Interviewer: The target is a CdiI immunity protein domain-containing protein, with this sequence: MTVPTYSVADRFASWERLICRLEPGWDGDDFYPISAYDNDLDSRDALDQVMRALPEEANEGPLGQLLARLDTRFRAATVPDPELSLRPWVRPTTERPEEELGEWWKRKPVRVPWPE

The starting binder is a nanobody: QVQLQESGGGLVQAGGSLRLSCAASGRTFSISSMGWFRQAPGKEREFVAAILLKFDATKYVDSVKGRFTISRDNSKNTVYLEMNSLKPEDTAVYYCGAKLNDLAISLRVEGYDYWGQGTQVTVSS

The predicted pose of the binder on its target:
């Protein structure tokens, strides 16, 4: 029986892969469409939900520290985007008030690689 | 864990058309993209076209834009390469590749985890 499951490790890997594309300024030759970016931000939302469901000591331990390091790297590779300039292509699957959105929805890559 | 089988190759006159198929079997739920590469004698395998299955996003090498179309049939886990206005320089063995998990189309052979056996396309004058 092969049922697809997204583990905590899979979600961390997805987040790190996105960050690794952002940090060098999109200098690879892979094609990474805006829809994949949108999907990876939704995946970070899902990871946020997973972390909230864990005991508090997990969030203060190695797993939470790793996520904080990755989020710091993401923040360093992005700029605030208060105008939400990547909408409608980049938006959470489930809409929420702006104050309830994770910071990743309110930032954009320093260099936006997608043509508009 | 993933097997790919190409079909549809053959001999065709310049200006003609062919449709290649690549059927995926096995643990196909992990496949994030599928693509076509080609290899002419004495040359390296080069990117032709690929599709990112979740979004139907496509990428083509410039030399085939407007002539080739990549598409897919979800119910069969099959991708197609419809080749029109074929030229002698399109002559090559065409390979289907599958990339797992990563939501990007790789333009390099090293980005693909599984390969088919290849199907020969020969375009004559």
């Amino acid at each position: 029986m092969t049922v697809p499951t997204y583990s905590v490790a899979d979600r961390f890997a997805s987040w790190e892969r996105l960050i690794c594309r952002l940090e060098p300024g999109w200098d690879g030759d892979d094609f990474y469409p805006i829809s994949a970016y949108d999907n990876d931000l939704d995946s970070r939302d899902a990871l946020d939900q997973v972390m909230r469901a864990l005991p508090e000591e997990a969030n203060e331990g190695p797993l939470g520290q790793l996520l904080a390091r990755l989020d710091t790297r993401f923040r360093a590779a992005t700029v605030p985007d208060p105008e939400l300039s990547l909408r409608p292509w980049v938006r959470p699957t489930t809409e929420r008030p702006e104050e309830e959105l994770g910071e990743w929805w309110k930032r954009k890559p320093v260099r936006v690689p997608w043509p508009e | 864990q993933v097997q790919l089988q190409e079909s549809g190759g053959g001999l065709v006159q310049a200006g003609g058309s062919l449709r290649l198929s690549c059927a995926a079997s096995g643990r196909t739920f992990s496949i994030s993209s599928m693509g076509w590469f080609r290899q002419a004698p004495g040359k390296e395998r080069e990117f032709v076209a690929a599709i990112l299955l979740k979004f139907d996003a496509t990428k083509y090498v410039d030399s085939v834009k407007g002539r080739f179309t990549i598409s897919r049939d979800n119910s069969k886990n099959t991708v197609y390469l419809e080749m029109n206005s074929l030229k002698p320089e399109d002559t090559a063995v065409y390979y289907c590749g599958a990339k797992l998990n990563d939501l990007a189309i790789s333009l390099r052979v090293e980005g693909y985890d599984y390969w088919g056996q290849g199907t020969q396309v020969t375009v004559s004058s």

Where do they meet?

Designer: Mainly at a target loop running from Asp29 to Pro33, and the helical residues Ser35, Ala36 and Asn39. The binder's CDR2 and CDR3 cover these, while CDR3 also reaches the target's Arg17 and Arg21, and CDR1 rests on its Pro4. Numbering is sequential along each chain, with no antibody scheme. All structures and binding outcomes here are computed predictions, not measurements.

Interviewer: Each mutant is built on the best design so far, the template, and compared with it. What does S106E do?

Designer: Predicted affinity falls steeply. In CDR3, Ser106 hydrogen-bonds to the target's Asp30, whereas the glutamate mutant has no reliable modeled pose. A negative charge beside Asp30 is plausibly repelled.

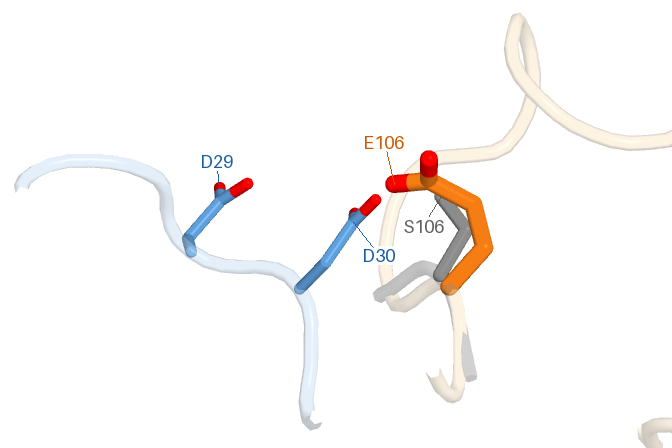
S106E overlaid on the template's pose near Asp29 and Asp30, with the old side chain gray, the new one orange and target residues blue. Throughout, dashed lines are the polar contacts of just the one model drawn; the discussion ignores those that don't recur across predictions.

Interviewer: And K99R+N101Y+L103M, all in CDR3?

Designer: That mutant is far superior by the score and becomes the template. Asn101 only grazed the target's Arg17, but Tyr101 lies against its Tyr6 and Asp10. Arg99 keeps the lysine's salt bridge to Asp30 without its closeness to the positive Arg21. Met103 covers Ala36 and Asn39 as leucine did, and the binder's Asp102 loses its bridge to Arg17. Added packing and reduced repulsion could both help, but their shares can't be separated.

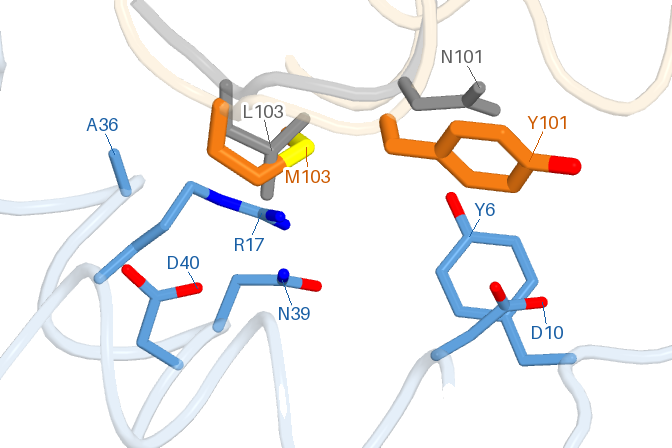
L103M and N101Y, with the target's Tyr6, Asp10, Arg17, Ala36, Asn39 and Asp40.

Interviewer: What about A57I in CDR2?

Designer: It is computed to be favorable, and it is carried forward. Alanine hardly reached the target's Pro33 and Ser35, while isoleucine settles against Phe31 and Pro33. The larger hydrophobic side chain probably buries more of that nonpolar surface.

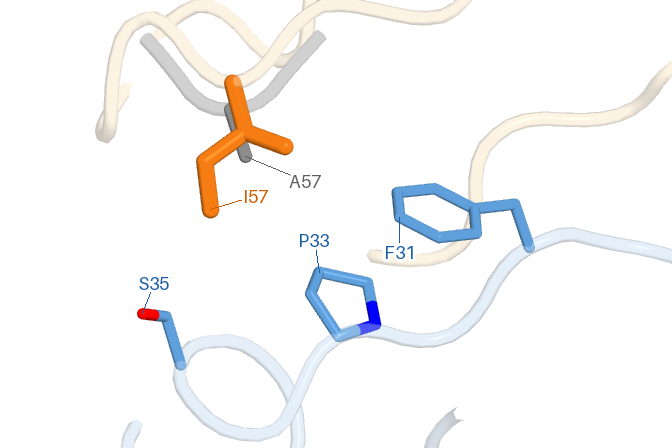
A57I beside the target's Phe31, Pro33 and Ser35.

Interviewer: How does Y101A+D102S+R108K fare?

Designer: It is far inferior by the score, with no dependable pose. It removes the ring lying on the target's Tyr6 and Asp10 and the acid paired with Arg21, and shortens the side chain bridging to Asp29. Any of these could be responsible.

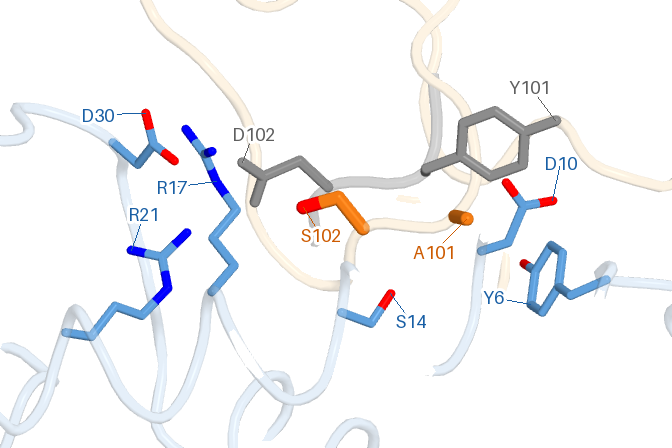
Y101A and D102S, with target residues including Tyr6, Asp10, Arg17, Arg21 and Asp30.

Interviewer: Take I57F+Y101N+L107R.

Designer: Predicted affinity falls a long way. Phe57 still contacts the target's Phe31 and Pro33. Arg107 hydrogen-bonds to the backbone of Asp29, which leucine merely brushed, and the binder's Lys54 and Phe55 gain packing on Asn39 and Ala36. Asn101 trades the contacts with Tyr6 and Asp10 for a backbone hydrogen bond to Arg17. Losing the ring may outweigh the gains, though that change isn't isolated.

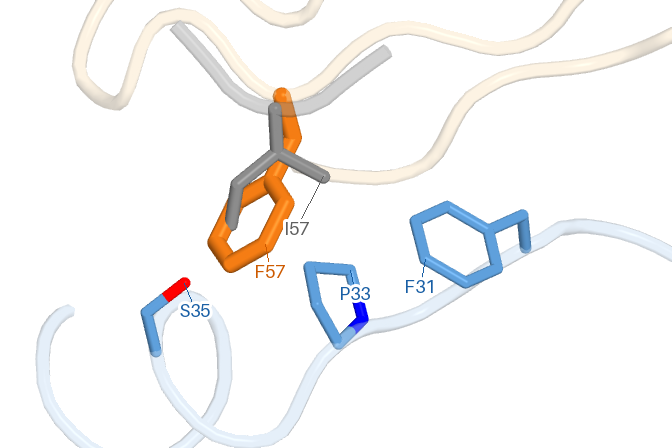
I57F with the target's Phe31, Pro33 and Ser35.

Interviewer: What happens with R99H+Y101V+R108N?

Designer: The combination is computed to be strongly unfavorable, and its placement is uncertain. The template's arginines pair with the target's Asp30 and Asp29, and neither asparagine nor a mostly neutral histidine would replace that charge. Valine also lacks tyrosine's reach toward Tyr6, so there are several possible causes.

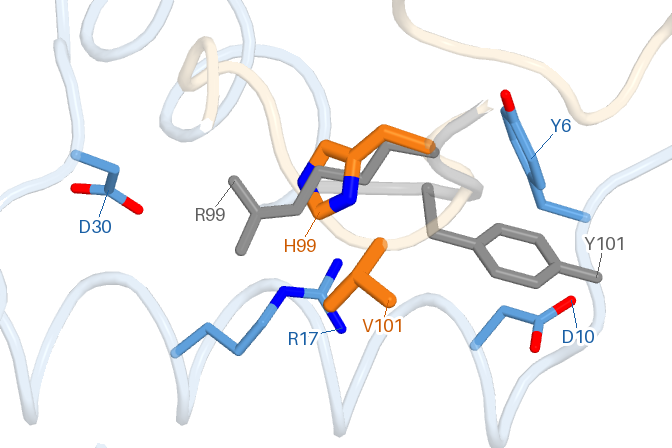
Y101V and R99H superimposed on the template's pose, near the target's Tyr6, Asp10, Arg17 and Asp30.

Interviewer: And S106D?

Designer: By the score it is much inferior, and no trustworthy pose emerges. Ser106 only skims the target's Asp30 in this template, so a lost hydrogen bond is an unlikely explanation. As with glutamate, I suspect the negative charge next to an acidic loop.

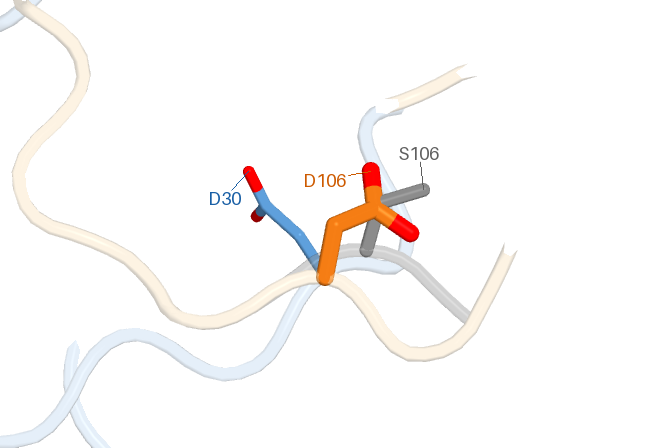
S106D beside the target's Asp30.

Interviewer: What does A104I give?

Designer: A large fall in predicted affinity. Isoleucine touches the target's Asp30 and Tyr32 just as alanine does, but its neighbors suffer. The binder's Arg99 loses its bridge to Asp30 and sits near the positive Arg17, Asp102 loses its bridge to Arg21, and Phe55 leaves Asn39. The binder's Phe29 does gain contact with Val3, but the extra bulk seems to unseat the interface.

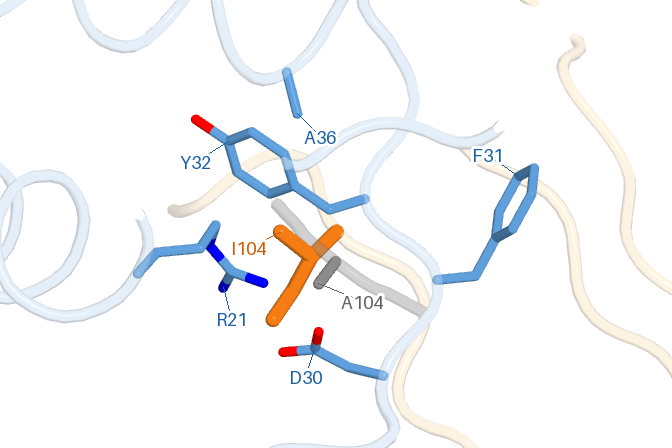
A104I among the target's Arg21, Asp30, Phe31, Tyr32 and Ala36.

Interviewer: How about K59Y+I105Y+R108F?

Designer: These are computed to be highly unfavorable together, leaving the pose unresolved. In the template, Lys59 of CDR2 and Ile105 both lean on the target's Phe31, and Ile105 also makes a backbone-to-backbone hydrogen bond with it. Bigger rings might crowd that arrangement, and Phe108 cannot form arginine's salt bridge to Asp29.

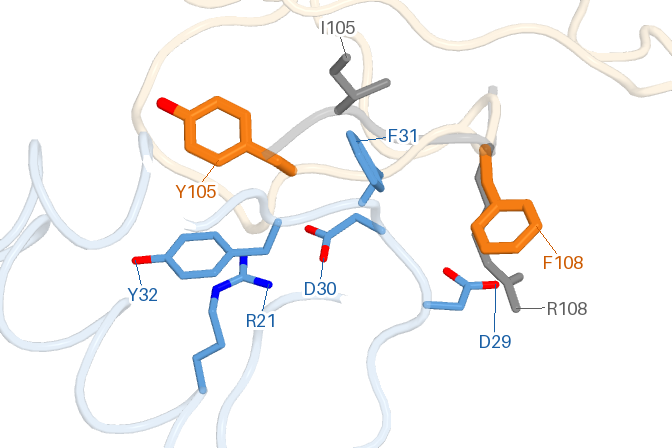
I105Y and R108F placed on the template's pose, with the target's Arg21 and Asp29 through Tyr32.

Interviewer: And A104F?

Designer: Predicted affinity falls sharply, and the model finds no convincing pose. Alanine's methyl group tucks against the target's Asp30 and Tyr32. Taken with isoleucine, this suggests there is little room for more.

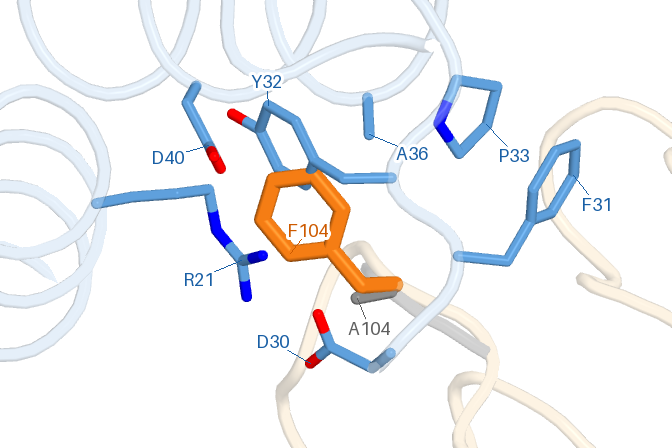
A104F overlaid on the template's pose, amid target residues including Asp30, Phe31, Tyr32 and Ala36.

Interviewer: What does Y101F change?

Designer: It is about level by the score, so tyrosine stays. Phenylalanine makes the same contacts with the target's Tyr6 and Asp10, implying that the ring matters more than the hydroxyl.

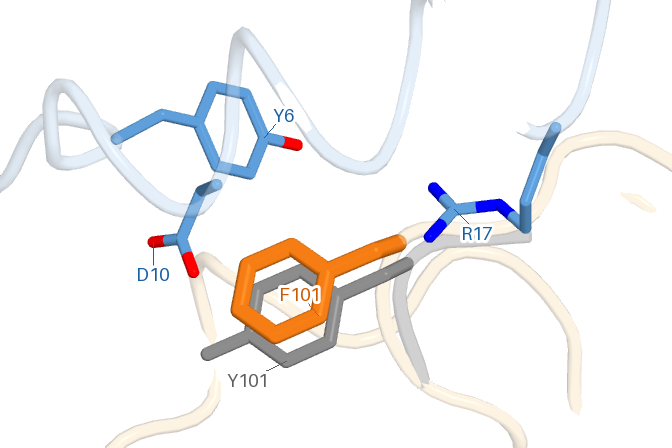
Y101F with the target's Tyr6, Asp10 and Arg17.

Interviewer: Consider I57L+L107K+R108Q.

Designer: The mutant is far inferior by the score and has no credible pose. Leucine reshapes the side chain on the target's Phe31 and Pro33, lysine replaces a residue that scarcely meets Asp29, and glutamine removes the charge paired with Asp29. Every mutant replacing Arg108 has fared badly, but always alongside other mutations.

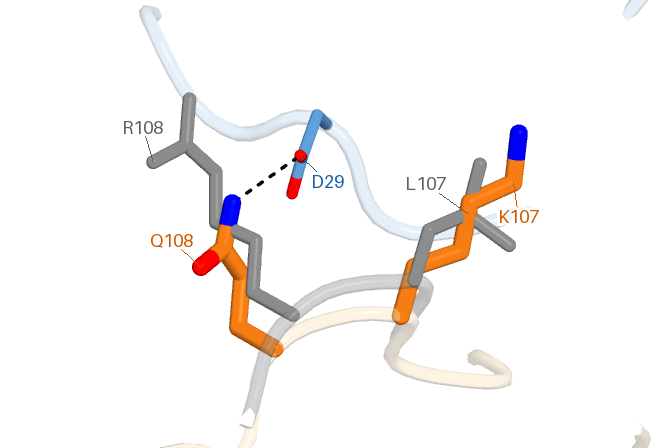
L107K and R108Q near the target's Asp29.

Interviewer: What about L52I in CDR2?

Designer: Predicted affinity is essentially unchanged, and the template keeps leucine. Both isomers rest on the target's Pro33, which apparently accepts either shape.

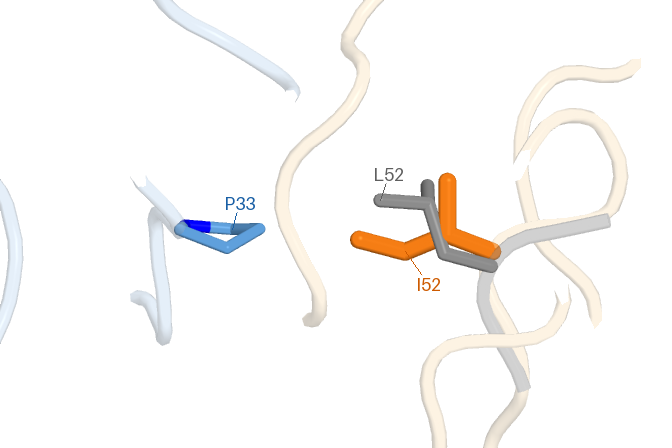
L52I against the target's Pro33.

Interviewer: And L107N?

Designer: It is computed to be neutral and isn't adopted. Asparagine, like leucine, has only glancing contact with the target's Asp29, so neither seems to contribute much.

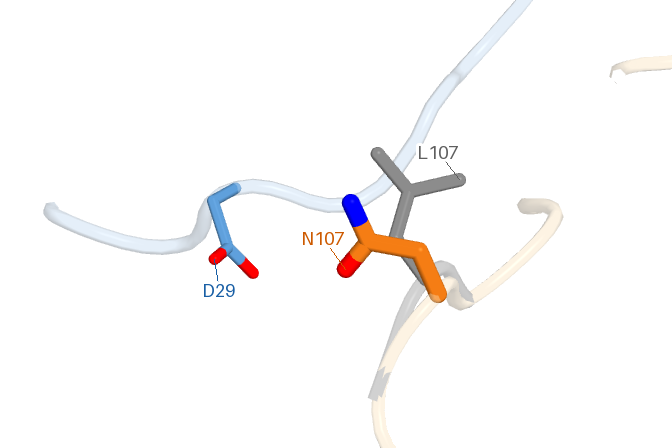
L107N beside the target's Asp29.

Interviewer: How does L107F compare?

Designer: Predicted affinity rises, making this the new template. Where leucine only skirted the target's Asp29, phenylalanine lies against Asp30 and Phe31. Its broad ring probably covers surface that leucine and asparagine leave unused.

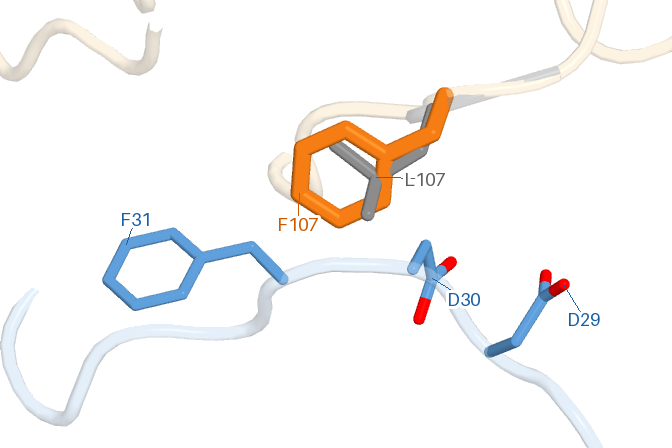
L107F with the target's Asp29, Asp30 and Phe31.

Interviewer: What does A104I do on this template?

Designer: Again it is computed to be very unfavorable. The contacts with the target's Asp30 and Tyr32 persist, but Arg99 once more loses Asp30 and approaches Arg17. The binder's Asp102 swaps its Arg21 bridge for one with Arg17 and escapes the like-charged Asp30, which apparently doesn't compensate.

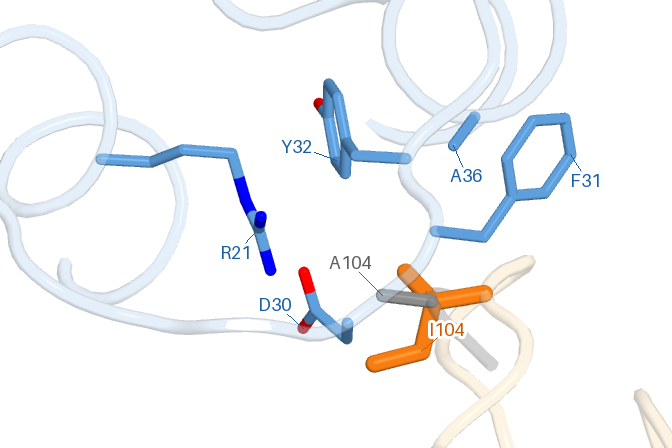
A104I in the Phe107 template, with the target's Arg21, Asp30, Phe31, Tyr32 and Ala36.

Interviewer: And F29I+F55Q+Y101R?

Designer: Predicted affinity falls heavily. In CDR1, Phe29 spans the target's Pro4, Thr5 and Tyr6, while isoleucine reaches only Thr5. In CDR2, Gln55 keeps Ser35 but loses Asn39. Arg101 gives up the ring's packing on Tyr6 and Asp10 for a salt bridge with Asp10. Elsewhere, Asp102 gains a bridge to Arg17, and Arg99 nears the positive Arg21. The new charge pairs seem a poor exchange for the aromatic surface.

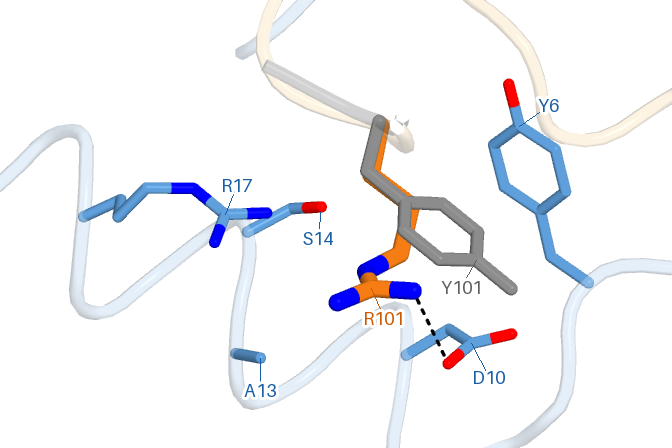
Y101R with the target's Tyr6, Asp10, Ala13, Ser14 and Arg17.

Interviewer: Which design is best overall?

Designer: The one carrying A57I+K99R+N101Y+L103M+L107F. It is far superior to the start by the score, and its interface is modeled with confidence.

Its sequence is: QVQLQESGGGLVQAGGSLRLSCAASGRTFSISSMGWFRQAPGKEREFVAAILLKFDITKYVDSVKGRFTISRDNSKNTVYLEMNSLKPEDTAVYYCGARLYDMAISFRVEGYDYWGQGTQVTVSS

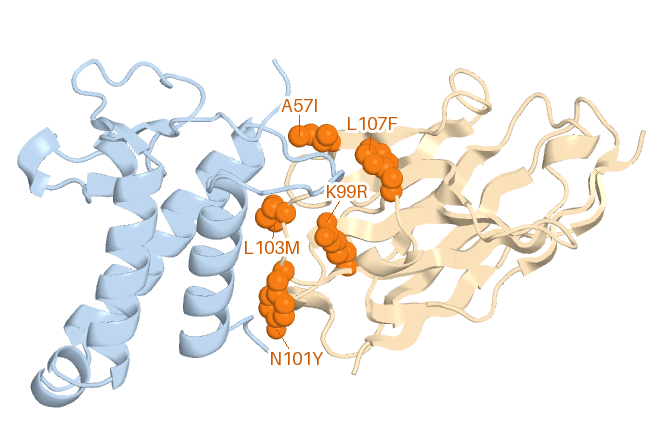
The whole final complex, with the target pale blue, the binder pale orange and the side chains that differ from the start as orange spheres.

Interviewer: What does this target want from a binder?

Designer: The predictions favor hydrophobic cover around the target's Phe31 and Pro33: isoleucine at binder position 57, phenylalanine at 107, and leucine or isoleucine at 52, with Ile105 holding its backbone bond to Phe31. They also favor an aromatic ring at 101 against Tyr6 and Asp10, either tyrosine or phenylalanine.

The best model pairs the binder's Arg99 with Asp30, Arg108 with Asp29 and Asp102 with Arg21. Its Phe29 covers Pro4 through Tyr6, and its Phe55 and Met103 flank Asn39. Those are worth keeping, although none was changed alone.

The clearest things to avoid, according to the predictions, are bulk at 104, where alanine fits, and an acid at 106, beside the target's acidic loop.